Minibinder variants against an EfeO-type cupredoxin-like protein

The target was an EfeO-type cupredoxin-like domain-containing protein from Nitrospirales, and the binder was an 88-residue minibinder.

Target sequence: MTPICSYKTSFQMSQLFCFMAILVFPVPTEPILWASSPQIAIQAEPPFFSPNHLKIRLDTPLTWLNQTREAHSIVADDCQSRSQCSFDSGVIRPDHQFVLTRLAPGSYPYHCGLHPFMRGVLTVHTPPPPSSDI

Starting binder sequence: MAEELFKRIGVKNIMEYKNSIWYGILEKNGEEFHLYFYKNKLYVFSEEINWIEFFIKDGEIYLKYDPFSEEYEKIKSKEDMIKFIKSL

Structure prediction before any mutation:
């Protein structure tokens, strides 16, 4: 048995093609995706951000995906203040994305900086305390 | 048509984008509602509501409350739609 193909042992050549096709991808990605990674589509038609109002828990990573043929951006409305700007993605090209990973609890109206009429709302909340029965 | 509808609702800051999408703002009780009209669909949302969609199917007006639901309610008339939006 040589280190070339990692052993399995054996049968590794047919395994070589098989373990390349073996289920490594489906298992690790599927559970993680729907447990923790909400996504907002940037669309060319209303509501332009889908969903247009998203509520997430503290420390939940959030992705905007530009599904249009135009450049867009994600700019919190509070960015008009020079002392405060909760998030500003910069330009997001077609088929590119912006990932937001940290934001304090609160309500964040936002817009596209290139198309200010394209608007959405992000709400970040702490988890509710454990319920007390009784 | 969209502009006239927006004016009847009381929408302000009315604009048209790419000659097809109408946008405006309805302010009520300290809350700001954003309206879009496109392809005979009217969208309404705010900081407190996610998305309300009115659309026409077979000549009738319908209302969808939830972007993730496929259920619709029939709205009796354009006047009832306007009253609903004004009551938000």
């Amino acid at each position: 048995m040589t280190p070339i193909c990692s052993y399995k042992t054996s049968f590794q050549m047919s395994q070589l093609f098989c373990f390349m096709a073996i289920l490594v991808f489906p298992v690790p990605t599927e559970p993680i995706l729907w447990a923790s990674s909400p996504q907002i589509a940037i669309q060319a038609e209303p509501p332009f951000f889908s969903p247009n109002h998203l509520k997430i828990r503290l420390d939940t990573p959030l992705t905007w995906l530009n599904q249009t043929r135009e450049a867009h951006s994600i700019v919190a409305d509070d960015c008009q203040s020079r002392s405060q700007c909760s998030f500003d993605s910069g330009v997001i090209r077609p088929d590119h994305q912006f990932v937001l990973t940290r934001l304090a609890p609160g309500s964040y109206p936002y817009h596209c900086g290139l198309h200010p009429f394209m608007r959405g709302v992000l709400t970040v909340h702490t988890p509710p305390p454990p319920s007390s029965d009784i | 048509m969209a502009e006239e509808l927006f004016k009847r609702i009381g929408v302000k800051n009315i604009m048209e984008y790419k000659n097809s999408i109408w946008y405006g703002i309805l302010e009520k009780n300290g809350e700001e509602f954003h309206l879009y009209f496109y392809k005979n669909k009217l969208y309404v949302f705010s900081e407190e509501i996610n998305w309300i969609e009115f659309f026409i199917k077979d000549g009738e007006i319908y209302l969808k409350y939830d972007p993730f639901s496929e259920e619709y309610e029939k709205i009796k008339s354009k006047e009832d739609m306007i009253k609903f939006i004004k009551s938000l």

The site on the target comprised a proline-rich loop from Ala44 to Asn52, further loop residues including Glu70, His115 and Phe117, and strands bearing His53, Ser107, Pro109 and Arg119. The binder faced it with four strands and their adjoining loops. All structures and changes in binding were computed, and none was measured. Each candidate was made from the parent, the best design up to that point, and compared with it.

1. The binder received M15G and Y43F together. Met15 had rested against target Phe117, and Tyr43 against target Pro46. The calculation strongly favored the pair, and this candidate became the parent. Gly15 made no lasting contact, while Phe43 stayed on Pro46. The binder shifted, its His34 gaining a hydrogen bond to target Arg119 and its Asn50 losing one to target His53. Trimming the side chains may have allowed a better seating, but neither mutation could be credited alone.

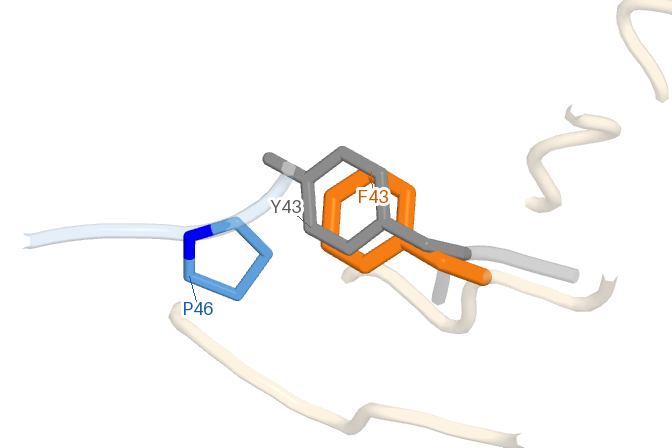
Binder Y43F beside target Pro46, with the old side chain in gray, the new one in orange and the target in blue. These views use one predicted model apiece and draw its polar contacts as dashes; the discussion ignores those that don't recur across predictions.

2. E47Q replaced a loop glutamate that hydrogen-bonded to target Ser107 and lay against both Ser107 and Pro109. The predicted effect was negligible, and the parent stood. Gln47 kept the hydrogen bond and the Pro109 contact, and binder Asn50 regained its bond to target His53. An amide can bond to a serine hydroxyl much as a carboxylate does, so the charge seemed dispensable.

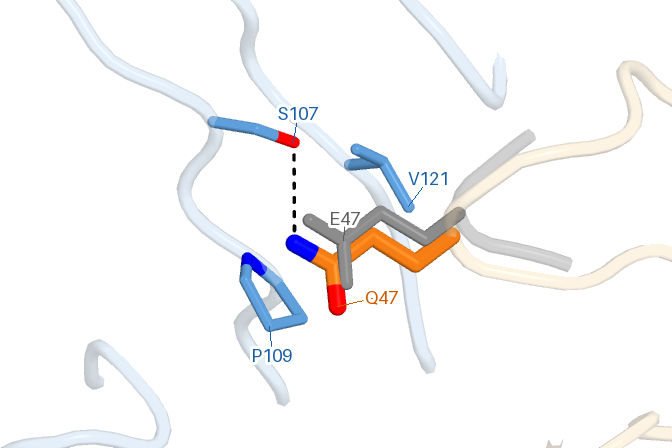
Binder E47Q with target Ser107, Pro109 and Val121.

3. Y36W enlarged a third-strand tyrosine that touched target Pro46, Phe48 and Phe117 and hydrogen-bonded to the backbone of Phe117 and Arg119. The mutation was predicted to destabilize the complex greatly and was dropped. Trp36 lay against target Pro46, Pro47 and Phe48 and kept only the bond to Phe117. In this parent, the interface may have been unable to absorb the larger ring and the lost bond.

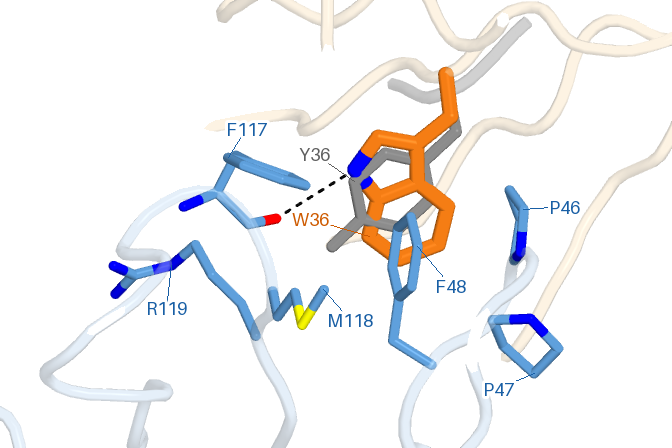
Binder Y36W among target Pro46, Pro47, Phe48, Phe117 and Arg119.

4. K39V and E47D altered two binder loops. Lys39 had only grazed target Glu45, whereas Glu47 engaged target Ser107 and Pro109. This candidate was strongly disfavored by the calculation. Val39 had no stable partner, and Asp47 kept Pro109 but lost Ser107, although binder Asn50 bonded to target His53 again. Aspartate was perhaps too short to reach the serine, but the valine could also have been responsible.

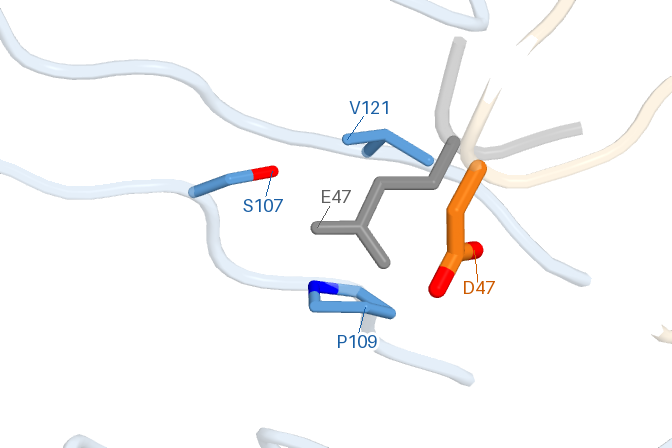
Binder E47D with target Ser107, Pro109 and Val121.

5. Y23H changed the second-strand tyrosine that leaned on target Phe117. It was predicted to impair binding severely. The binder could not be placed reliably, so no new contacts could be read. A smaller, more polar ring was plausibly a poor cover for the hydrophobic phenylalanine.

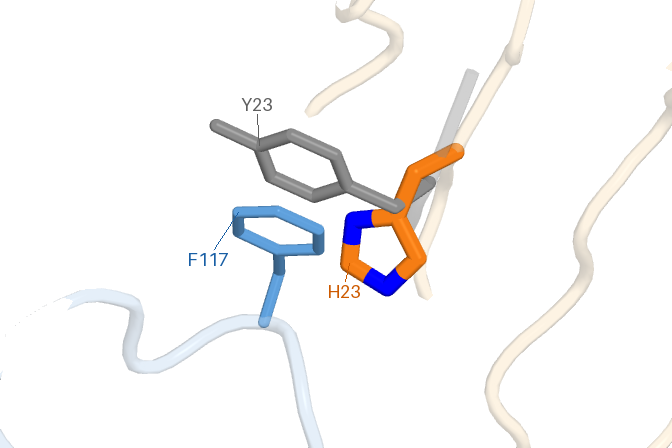
Binder Y23H beside target Phe117.

6. I21Y put an aromatic ring on the second strand, where isoleucine had fitted against target Pro46 and Phe48. The predicted effect was large and negative. No dependable arrangement of the complex emerged. Tyrosine may have been too bulky for a space suited to a compact aliphatic side chain.

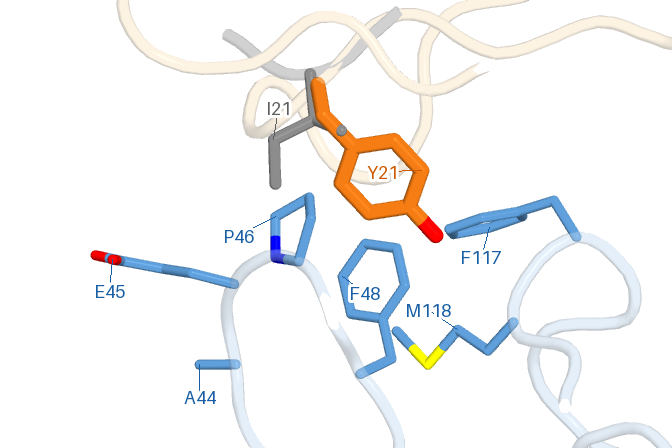
Binder I21Y, overlaid on the parent's pose, with target Pro46, Phe48, Phe117 and their neighbors.

7. E47W and W51E were combined. Binder Glu47 had contacted target Ser107 and Pro109, and binder Trp51 had covered target Pro46, Pro47 and Asn52. The calculation heavily disfavored this candidate and left its position on the target uncertain. A charge beside the prolines, a bulky ring beside the serine, or both could have been the cause.

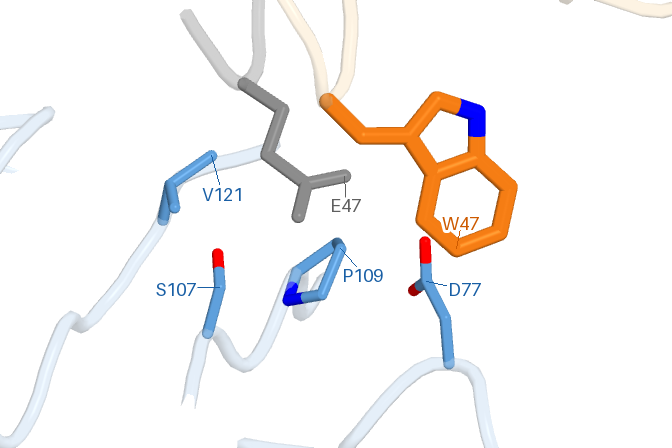
Binder E47W with target Asp77, Ser107, Pro109 and Val121.

8. K39H and N50I replaced two lightly engaged loop residues: Lys39 brushed target Glu45, and Asn50 brushed target Asn52 and His53. Together they were predicted to impair binding, and neither was kept. His39 found no steady partner, while Ile50 lay against His53 and made a backbone hydrogen bond with Asn52. These contacts did not explain the loss.

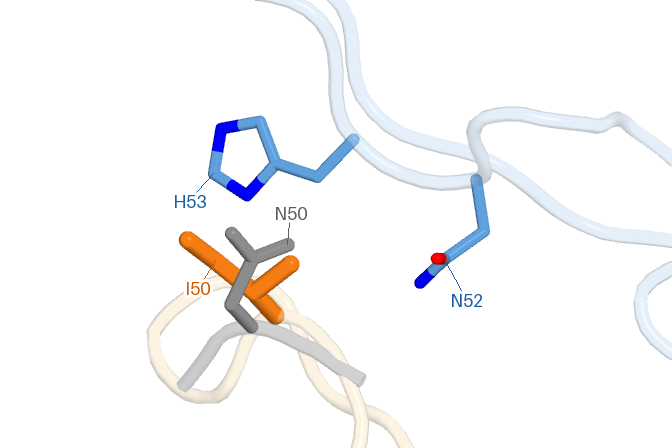
Binder N50I beside target Asn52 and His53.

9. W51I shrank the loop residue that spanned target Pro46, Pro47 and Asn52. The mutation was predicted to stabilize the complex and was carried into the new parent. Ile51 retained Pro47 and Asn52, and binder Tyr36 now reached target Pro47 as well. The smaller hydrophobic side chain may have let the target's proline-rich loop settle closer to that tyrosine.

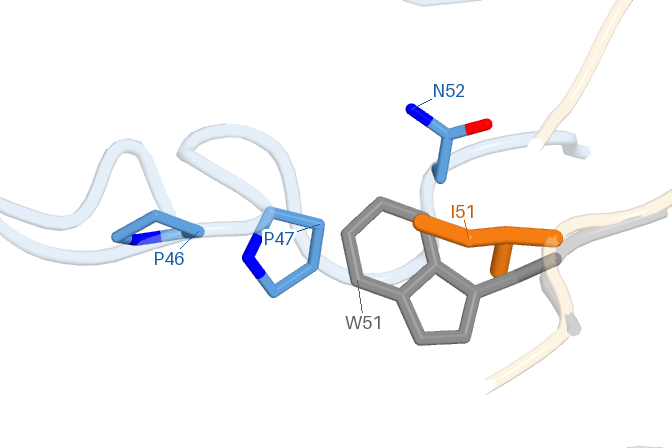
Binder W51I with target Pro46, Pro47 and Asn52.

10. P67E changed a loop proline that had no sustained contact with the target. The predicted effect was positive, and this candidate took over as the parent. Glu67 hydrogen-bonded to target Ser50 and to the backbone of target Asn52, and both it and binder Phe68 lay against target Pro51. The gain probably came from extending the interface with a carboxylate, which readily accepts bonds from a hydroxyl and a backbone amide.

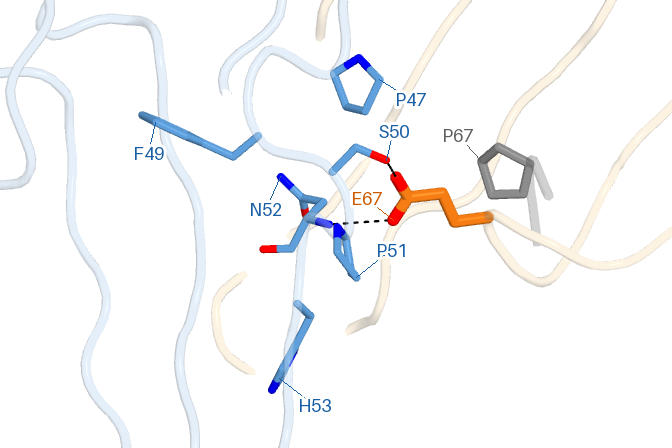
Binder P67E near target Ser50, Pro51, Asn52 and surrounding residues.

11. Y38H altered a third-strand tyrosine that hydrogen-bonded to target Glu45 and rested on Glu45 and Pro46. Predicted binding hardly moved, so the parent was retained. His38 kept the packing without the hydrogen bond, and binder Lys39 formed a salt bridge with Glu45. One polar interaction may have made up for the other.

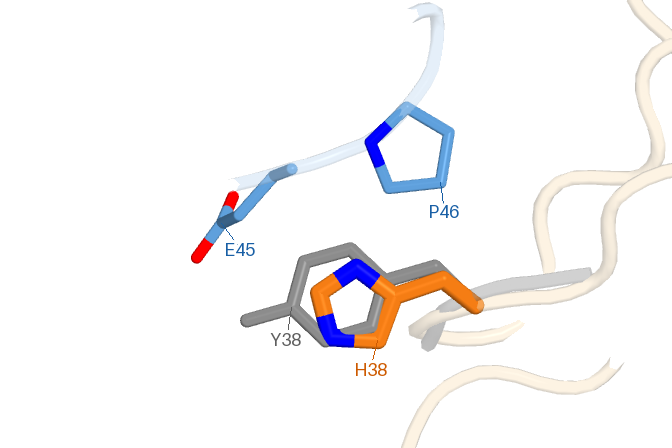
Binder Y38H beside target Glu45 and Pro46.

12. H34Y replaced the third-strand histidine that lay along target Arg119 and hydrogen-bonded to it. The calculation was indifferent to the mutation, which was not adopted. Tyr34 reproduced both interactions, suggesting that either polar aromatic ring could partner the arginine.

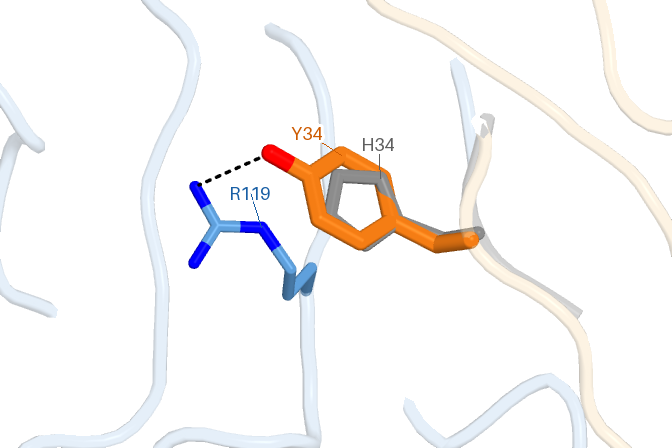
Binder H34Y beside target Arg119.

13. Y23E placed an acid where tyrosine had met target Phe117. The complex was predicted to be greatly destabilized. No trustworthy binding geometry was obtained. As with histidine at this position, the likely difficulty was a polar group facing a nonpolar ring, with little to repay the loss of its surrounding water.

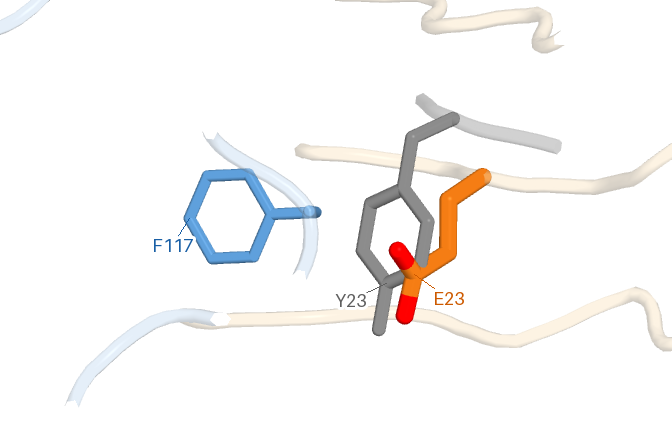
Binder Y23E beside target Phe117.

14. N19G and F45M were made together. Binder Asn19, in a loop, had no regular target contact, while Phe45, on the fourth strand, touched target Asn52 and Arg119. The predicted effect was neutral, and the parent stayed. Gly19 remained unengaged, and Met45 kept only Arg119. Methionine apparently supplied enough nonpolar surface to stand in for the ring.

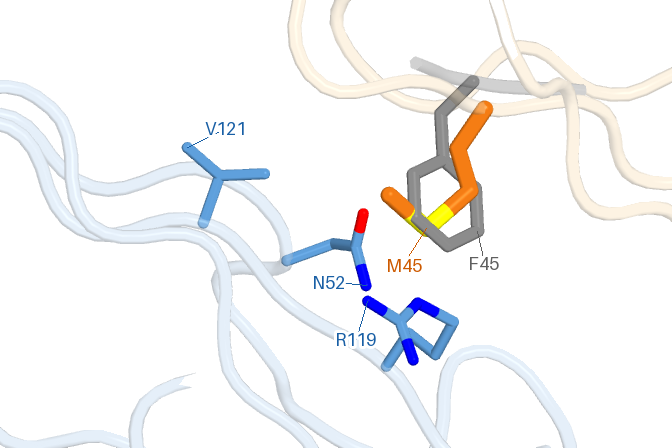
Binder F45M with target Asn52, Arg119 and Val121.

15. F45M was then made alone, again removing the ring that met target Asn52 and Arg119. It was neither favored nor disfavored by the calculation and was not retained. Met45 contacted target His53 and Arg119, and binder Glu67 added a contact with target Pro47. The position seemed to tolerate a flexible hydrophobic residue, and the comparison suggested that N19G had mattered little.

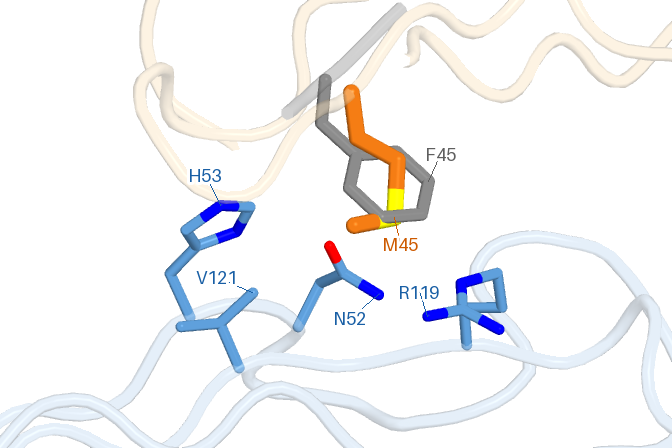
Binder F45M with target Asn52, His53, Arg119 and Val121.

16. Y36W was repeated in the parent that now carried Ile51 and Glu67. Here Tyr36 touched target Pro46, Pro47 and Phe48 and bonded to the backbone of Phe117 and Arg119. Predicted binding was essentially unchanged, and tyrosine stayed. Trp36 again lost the Arg119 bond while keeping the other contacts, and binder Ile51 lost target Pro47. The tryptophan's contacts matched those in candidate 3 and so did not explain the different outcome. Extra room from Ile51 or extra anchoring from Glu67 may have cushioned the change.

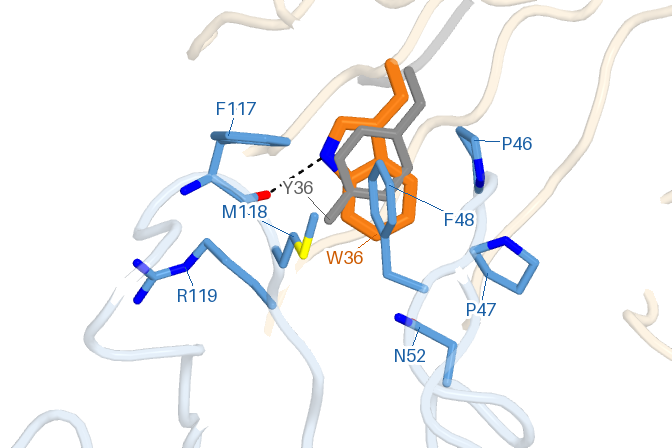
Binder Y36W among target Pro46, Pro47, Phe48, Asn52, Phe117 and Arg119.

17. Y23I exchanged the tyrosine against target Phe117 for a branched aliphatic residue. The calculation showed no clear preference, leaving the parent in place. Ile23 maintained the contact with Phe117. Set beside the histidine and glutamate candidates, this suggested that hydrophobic surface mattered more here than aromaticity.

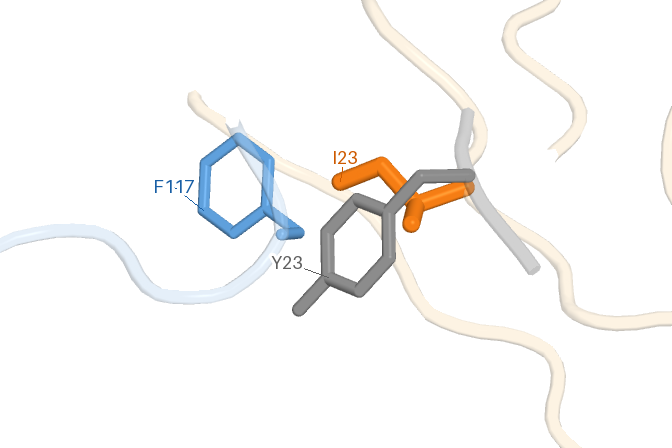
Binder Y23I beside target Phe117.

18. Y23F was paired with I51F. Tyr23 had touched target Phe117, and Ile51 had touched target Pro47 and Asn52. The pair was predicted neither to improve nor to impair binding and was set aside. Phe23 stayed on Phe117, and Phe51 covered target Pro46, Pro47 and Asn52. Binder Glu67 picked up target Pro47, while binder Asn50 stopped packing against target His53. Both replacements preserved nonpolar contact, which probably accounted for the tolerance.

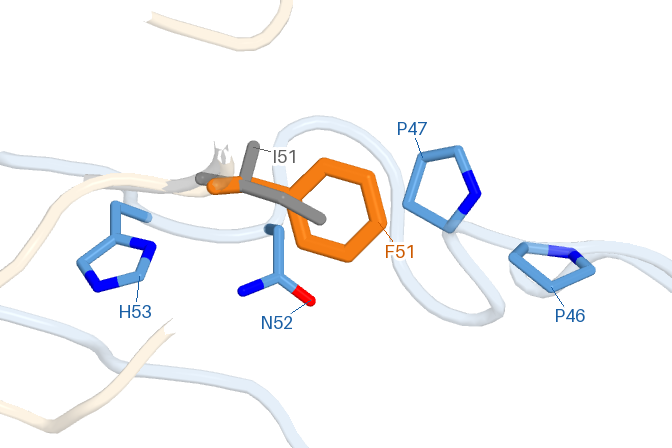
Binder I51F with target Pro46, Pro47, Asn52 and His53.

19. E67R reversed the charge of the loop residue that bonded to target Ser50 and the Asn52 backbone and lay against target Pro51. The predicted effect was strongly negative. Arg67 lost all of those interactions and touched only target Pro47. An arginine side chain donates hydrogen bonds, whereas this stretch of the target appeared to call for an acceptor.

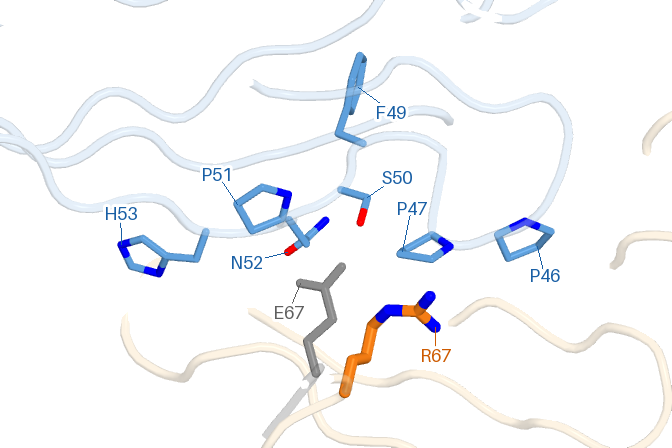
Binder E67R near target Pro47, Ser50, Pro51 and Asn52.

The best design overall was candidate 10, which carried M15G, Y43F, W51I and P67E. The calculation strongly favored it over the starting binder, and its interface was modelled with confidence.

Final binder sequence: MAEELFKRIGVKNIGEYKNSIWYGILEKNGEEFHLYFYKNKLFVFSEEINIIEFFIKDGEIYLKYDEFSEEYEKIKSKEDMIKFIKSL

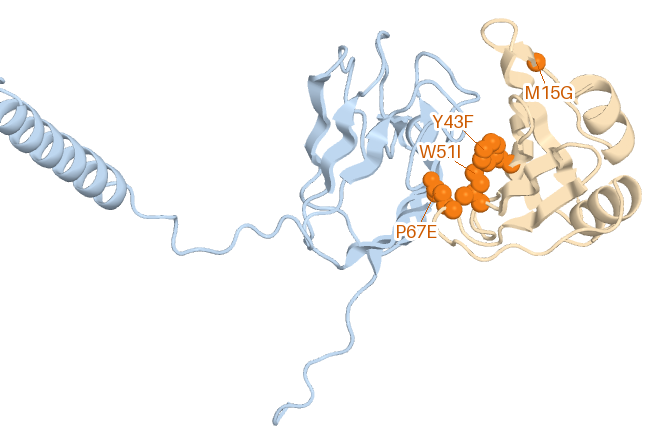
The final complex, with the target in pale blue, the binder in pale orange and the side chains that differ from the start as orange spheres.

The predictions favored a hydrophobic center over target Pro46, Pro47, Phe48 and Phe117. On the binder, this meant a compact isoleucine at position 21, a largely nonpolar side chain at 23, and Tyr36, which combined packing with bonds to the target backbone. Isoleucine was preferred to tryptophan at 51, and Gly15 and Phe43 were favored as a pair. Binder Tyr17 and Lys18 also engaged target Glu70 in the final model, but neither was varied.

Around that center, the predictions favored polar side chains with enough reach: glutamate at binder position 67 for target Ser50 and the Asn52 backbone, and glutamate or glutamine at binder position 47 for target Ser107. The binder tolerated Tyr34, His38 and Met45 without predicted gain. The choices to avoid were histidine or glutamate at 23, tyrosine at 21 and arginine at 67, along with the pairs K39V with E47D, E47W with W51E, and K39H with N50I. Tryptophan at 36 offered no predicted benefit and, depending on the parent, could carry a large cost.